Mutating a minibinder against a MarR family transcriptional regulator

The target was a MarR family transcriptional regulator from Bacillota.

Target sequence: MEKEKSICFSLKRVNHIVERGIHTSLAAAGFDEITNMHGWILGFLYHAQQPVYQKDIESNFGIARSTVTNILQLMEKKGYLTRTTDEHDARLKRLELTELGKRVHLDTIAVIDSAHDTMEAGVTDEERRICFEVLEKICKNVEKITGGE

Starting binder sequence: RDAIEGLNSFKEYMRQRVKEKAKENGEESDFEFADSFLDSATESFSKSIASTDDDDEAEALFIELMNQFWFSFPRLIR

Here is the predicted structure of the unmutated complex.
Amino acid sequence: MEKEKSICFSLKRVNHIVERGIHTSLAAAGFDEITNMHGWILGFLYHAQQPVYQKDIESNFGIARSTVTNILQLMEKKGYLTRTTDEHDARLKRLELTELGKRVHLDTIAVIDSAHDTMEAGVTDEERRICFEVLEKICKNVEKITGGE
Amino acid sequence: RDAIEGLNSFKEYMRQRVKEKAKENGEESDFEFADSFLDSATESFSKSIASTDDDDEAEALFIELMNQFWFSFPRLIR
């Protein structure tokens, strides 16, 4: 048991548990239908400071047009966003968050934040600092293996 | 390749969100940490994407990266 407790194995285990814990928290709050891709698109639209078109999702996330179209159609059906044809260019589909989409974005972020706070409960500032130092050392050592520097 | 361009665009989107959040919090070290991590992660996935000739597989690898980061990055981009 103790010899099998490598840092690499522990990192994989912690990440798996964290991801499952966040999914569980989202489901308990009623957001079990929110995929990670929905989350990225909601956030992109929420923070946009200029009009967003479907092509911007395609280029910014590097996802095929057909895949983006399918995702956006589903999000539109769920009421998170609207897709309208641009007044000056019929080839452009303008995307806007609905009020529901904005609320879902903010609520899911709050659930994720609360889950992170819970996961770090009882971790002291010193323990946190040491943890980041150790992780950074590991990253630098691995870079030597991959020839980074 | 479209997946590699998307990876770079995603990296720049994340960099800008982290930069804005760091300014709000006055935590410039958070930006430098996330920036270094983003460079490292995108390089690793770029190599994985380049190792395949299948465009669908390349897109799936990129989507996998985005999914892995969604839960980890909310504190840095909110």

All structures and effects on binding described here came from a prediction model, not from laboratory experiments.

The first step, M66T, changed a methionine in the binder's third helix that packed against target Met37, Trp40 and Phe61. Predicted affinity held steady. Thr66 lost that packing but kept a backbone hydrogen bond to Trp40, suggesting that the long side chain was dispensable. The starting design remained the running best.

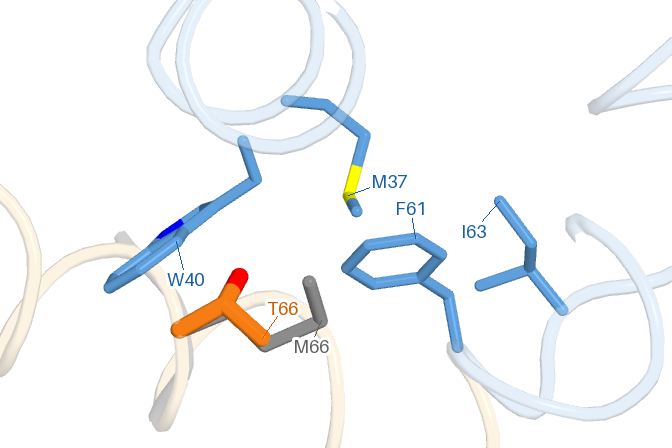
M66T beside target Met37, Trp40, Phe61 and Ile63, with the old side chain gray, the new one orange and target residues blue. Throughout, dashed lines are the polar contacts of just the one model drawn; a bond that most other predictions lack is treated as absent in the text.

R75T replaced an arginine in the binder's C-terminal loop that formed a salt bridge with target Asp117 and a hydrogen bond to the backbone of Asp113. The predicted interface was about as good as that of the running best. Thr75 only grazed Asp113, so this design apparently tolerated losing both bonds. The mutation was not kept.

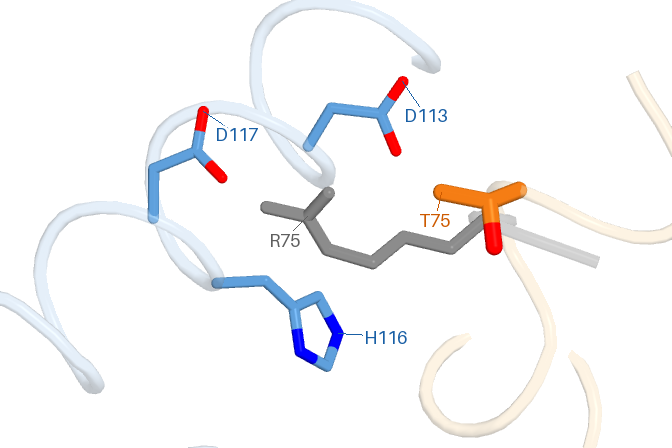
R75T with target Asp113, His116 and Asp117.

F10Y added a hydroxyl to a first-helix phenylalanine that lay against target Trp40 and Phe61 and shared a backbone hydrogen bond with Asn60. The binder was predicted to bind more loosely, and the mutation was dropped. The model could not place this variant reliably, but a polar group may be unwelcome among these aromatic rings.

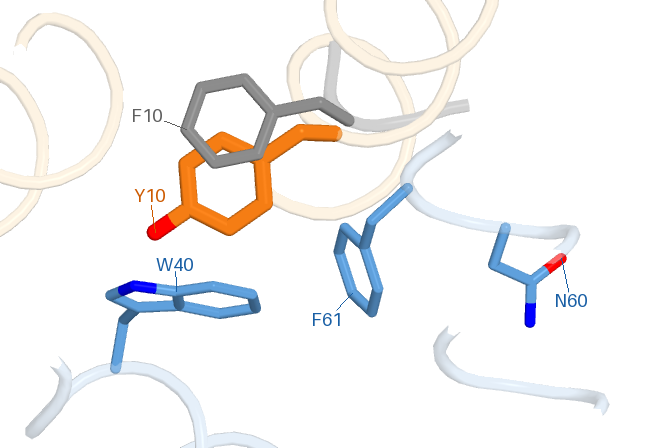
F10Y with target Trp40, Asn60 and Phe61.

M66I+F71Y changed Met66 again, together with a third-helix phenylalanine that touched target Glu19, Ile22, His23, Leu26, Asn36 and Ile112. Compared with the running best, the pair produced equivalent predicted binding. Ile66 still touched Trp40 and Phe61, while Tyr71 gave up packing on Glu19, His23 and Asn36 but hydrogen-bonded to the Asn36 backbone. Gains and losses may have cancelled, and neither mutation was retained.

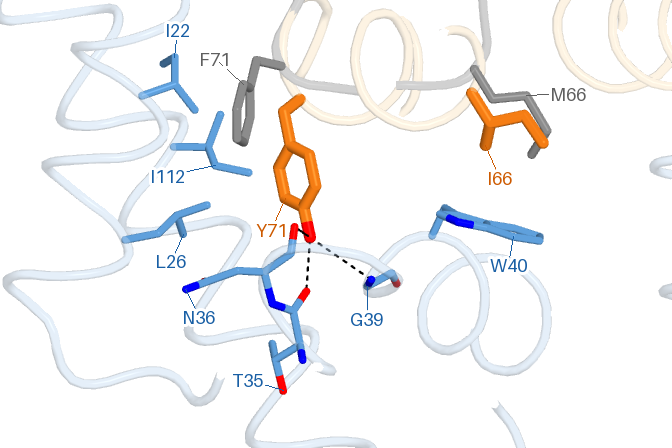
M66I+F71Y with target Ile22, Leu26, Thr35, Asn36, Gly39, Trp40 and Ile112.

E59K+R75E reversed two binder charges. Glu59, in the third helix, had hydrogen-bonded to the backbone of target Ala64, and Arg75 had paired with target Asp117. The variant's predicted hold on the target was weaker, and it was discarded. No reliable arrangement of the complex emerged. Glu75 could have been repelled by the target's aspartates, but the two mutations' effects could not be separated.

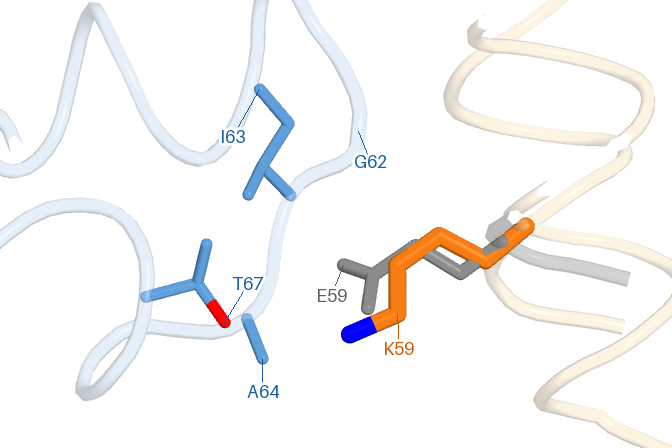
E59K with target Gly62, Ile63, Ala64 and Thr67.

R78K altered the binder's last residue, which packed against target Ile109 and Asp113 and formed a salt bridge with the latter. The modelled interaction was strengthened, and this variant became the running best. Lys78 kept the salt bridge, while binder Pro74 reached Ile109 and Arg75 also paired with Asp113. The smaller cation may have let the loop settle more favorably.

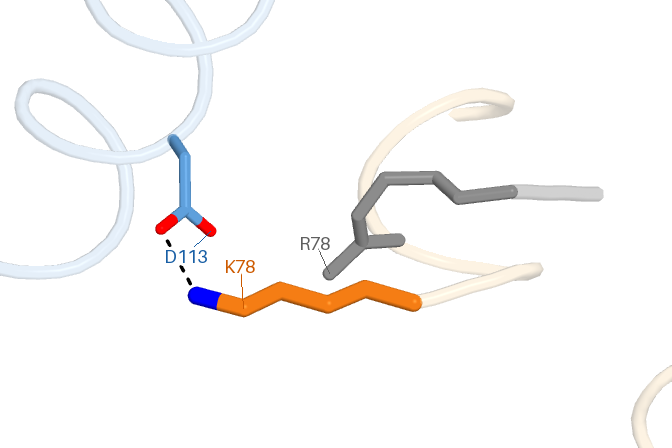
R78K with target Asp113, the old binder laid onto the new pose.

D2R+F71L changed a first-helix aspartate that scarcely reached target Gly62, along with Phe71, which by then packed against target Glu19 and Ile22. Predicted affinity went up sharply, and both mutations were carried forward. Arg2 lay along the target loop of Gly62, Ile63 and Ala64. Leu71 kept the phenylalanine's partners and made a backbone hydrogen bond to His116, while binder Trp70 gained target Leu26 and Ile34. Arginine's reach and leucine's smaller bulk could each have helped, but neither was tested alone.

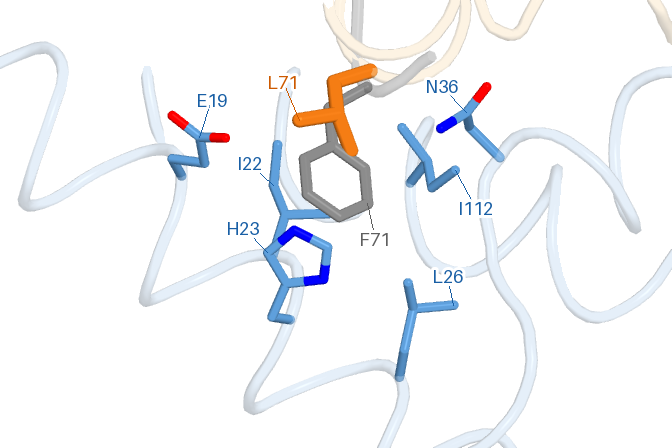
F71L with target Glu19, Ile22, His23, Leu26, Asn36 and Ile112.

Y13W enlarged a first-helix ring resting on target Trp40 and Phe44. The predicted interface was far worse than that of the running best, which stood. Trp13 touched Gly43 and Phe44 but not Trp40, and binder Arg2 lost target Ile63 and Ala64. The bulkier ring probably displaced the helix.

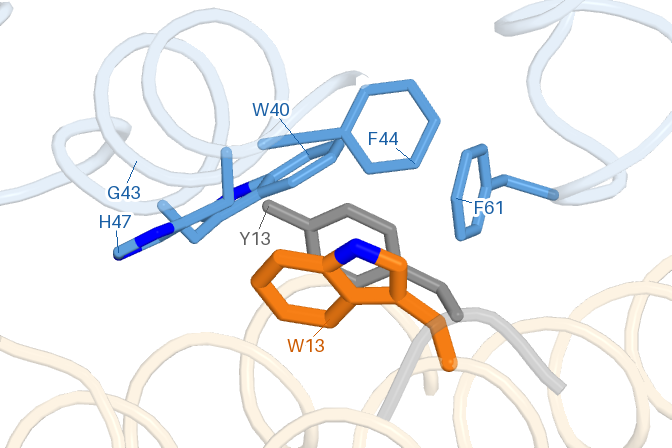
Y13W with target Trp40, Gly43, Phe44, His47 and Phe61.

R75Y removed an arginine that now formed salt bridges with both target Asp113 and Asp117. The binder was expected to bind much more loosely, and the mutation was rejected. Tyr75 found no lasting partner. Since threonine had been tolerated earlier, either the charge mattered more in this later design or a ring suited the site poorly.

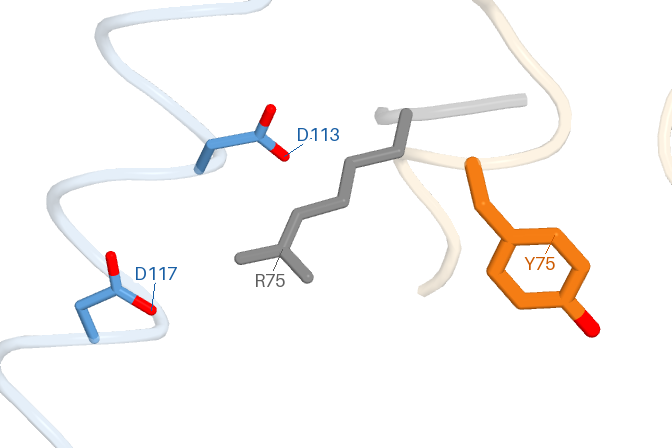
R75Y with target Asp113 and Asp117.

P74S replaced a loop proline nestled against target Ile109, Ile112, Asp113 and His116. Relative to the running best, it produced looser predicted binding and was set aside. Ser74 only brushed the two isoleucines. Proline probably supplied both a nonpolar surface and a restraint on the loop's shape.

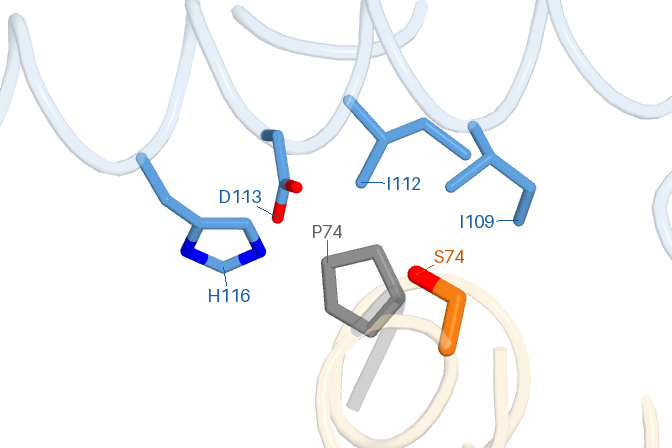
P74S with target Ile109, Ile112, Asp113 and His116.

K78W changed the terminal lysine, which in the running best touched target Ile109 and made a backbone hydrogen bond to His47. The variant's computed hold on the target was weaker, so lysine stayed. Trp78 spread across target Trp40, Gly43, His47, His105 and Ile109, but binder Pro74 lost Asp113 and His116. Accommodating the ring may have pulled the loop out of place, offsetting the extra contact.

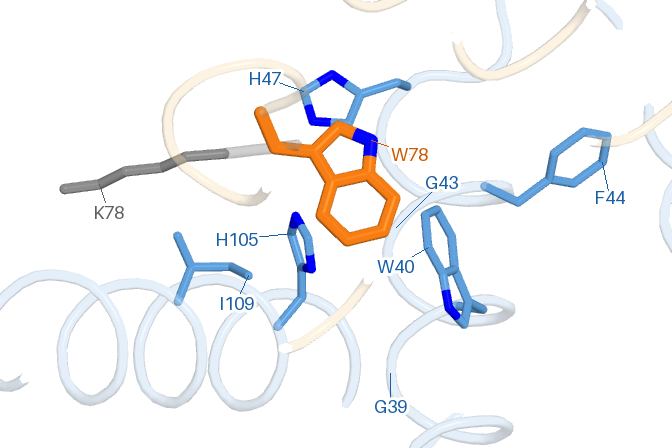
K78W with target Gly39, Trp40, Gly43, Phe44, His47, His105 and Ile109.

R17L replaced a first-helix arginine that both packed against and hydrogen-bonded to target His47. The predicted interaction was weakened, and arginine was retained. Leu17 preserved the packing but could not make the hydrogen bond, which probably accounted for the loss.

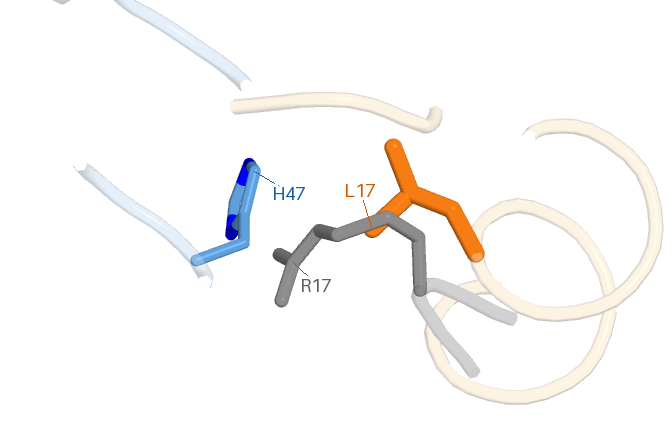
R17L with target His47.

F10Y was then tried on the current running best, where Phe10 still lay against target Trp40 and Phe61. Predicted affinity went down steeply, and the mutation was again dropped. Tyr10 touched only Phe61, and binder Tyr13 also lost Trp40. The hydroxyl seemed to disrupt the aromatic cluster, consistent with the earlier result.

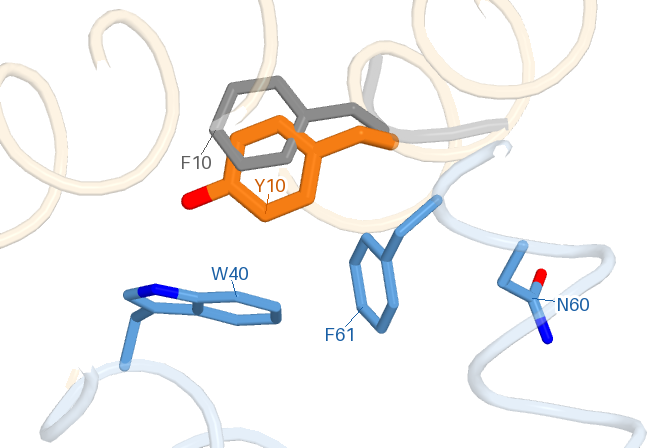
F10Y in the later design, with target Trp40, Asn60 and Phe61.

R75H put histidine in place of the arginine bridging target Asp113 and Asp117. The modelled interface was much poorer than that of the running best, so arginine stayed. His75 hardly reached Asp113. Shorter and mostly uncharged, it was an unlikely partner for the aspartates, although, as with tyrosine, the ring itself may have contributed.

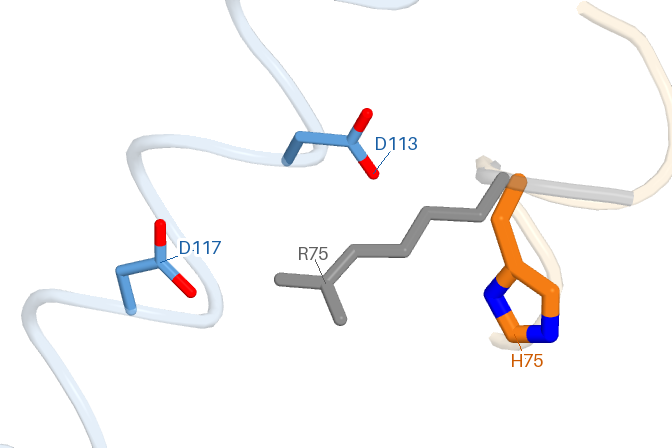
R75H with target Asp113 and Asp117.

F62K changed a third-helix phenylalanine packed against target Phe61 and Ile63. The binder was predicted to bind more loosely, and the mutation was not kept. Lys62 hydrogen-bonded to the backbone of target Gly62, but binder Arg2 lost its contacts with that loop. A second positive charge may have driven the arginine away.

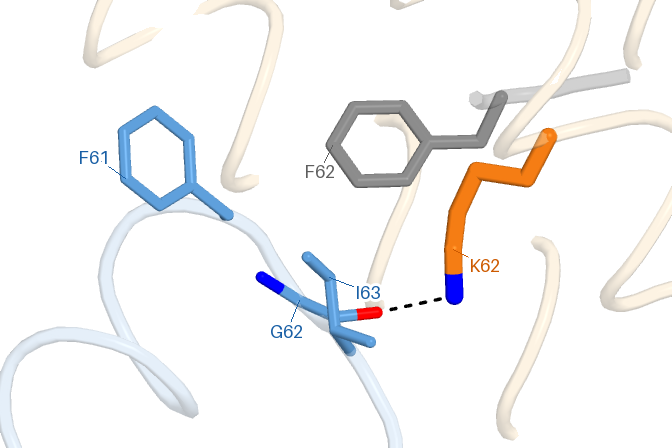
F62K with target Phe61, Gly62 and Ile63.

N67G removed a third-helix side chain that rested on target Asn36. It produced looser computed binding than the running best and was discarded. Gly67 made only faint contact with target Asn36 and Trp40. Besides leaving a gap, glycine may have made the helix less stable.

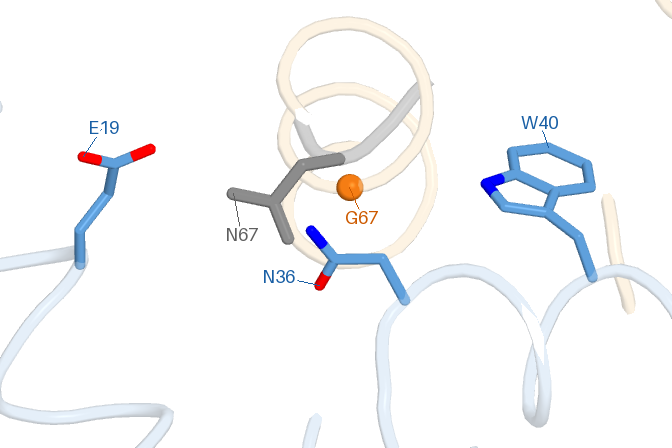
N67G with target Glu19, Asn36 and Trp40.

W70M replaced a third-helix tryptophan that contacted target Leu26, Ile34, Thr35, Asn36, Gly39, Trp40 and Ile112. The variant's predicted hold on the target was weaker, and tryptophan was retained. Met70 reached only Gly39 and Trp40, suggesting that a slender chain could not fill the space occupied by the broad indole ring.

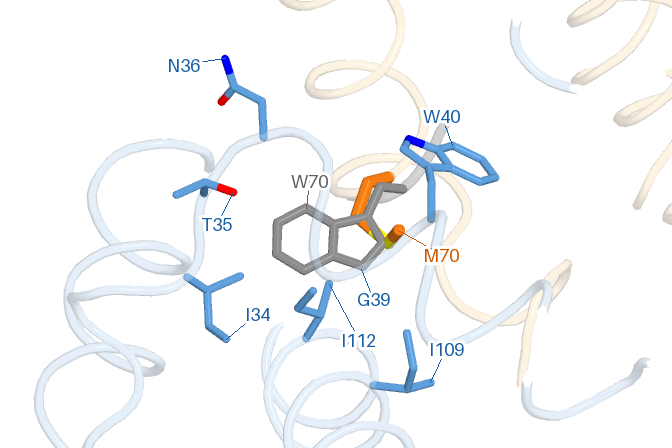
W70M with target Ile34, Thr35, Asn36, Gly39, Trp40, Ile109 and Ile112.

F62L put a smaller hydrophobic residue in place of the ring that touched target Phe61 and Ile63. The predicted interaction was strengthened, and the variant became the running best. Leu62 packed only against target Gly62, so the contacts did not readily explain the gain. Unlike lysine, however, leucine left binder Arg2 on the target loop.

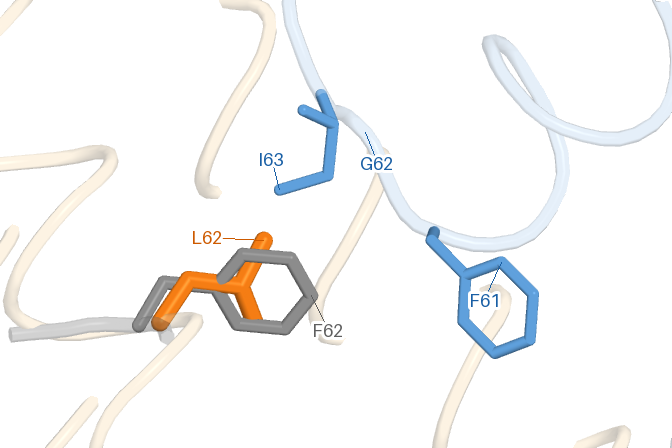
F62L with target Phe61, Gly62 and Ile63.

The best design overall carried D2R+F62L+F71L+R78K. Its modelled interface was confident, and it was predicted to bind far better than the starting design.

Final binder sequence: RRAIEGLNSFKEYMRQRVKEKAKENGEESDFEFADSFLDSATESFSKSIASTDDDDEAEALLIELMNQFWLSFPRLIK

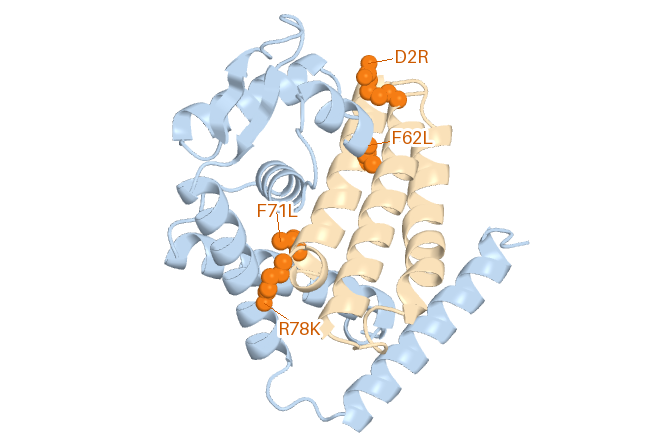
The final complex, with the target pale blue, the binder pale orange and the side chains that differ from the start as orange spheres.

For this target, the predictions favored a hydrophobic core around its Trp40, built from binder Phe10, Tyr13 and the broad ring of Trp70, with more latitude at position 66. Near the target's Gly62 loop they favored leucine at binder position 62 and arginine at 2, although the latter was only tested together with leucine at 71. Along the rest of the interface, they favored a hydrogen-bonding Arg17 at target His47 and Asn67 against target Asn36. In the binder's terminal loop, they favored Pro74 against target Ile112, Lys78 at the tip and, in the later designs, Arg75 facing target Asp113 and Asp117. They disfavored a hydroxyl at binder position 10, tryptophan at 13 or 78, lysine at 62, tyrosine or histidine at 75, and smaller side chains at 67, 70 and 74.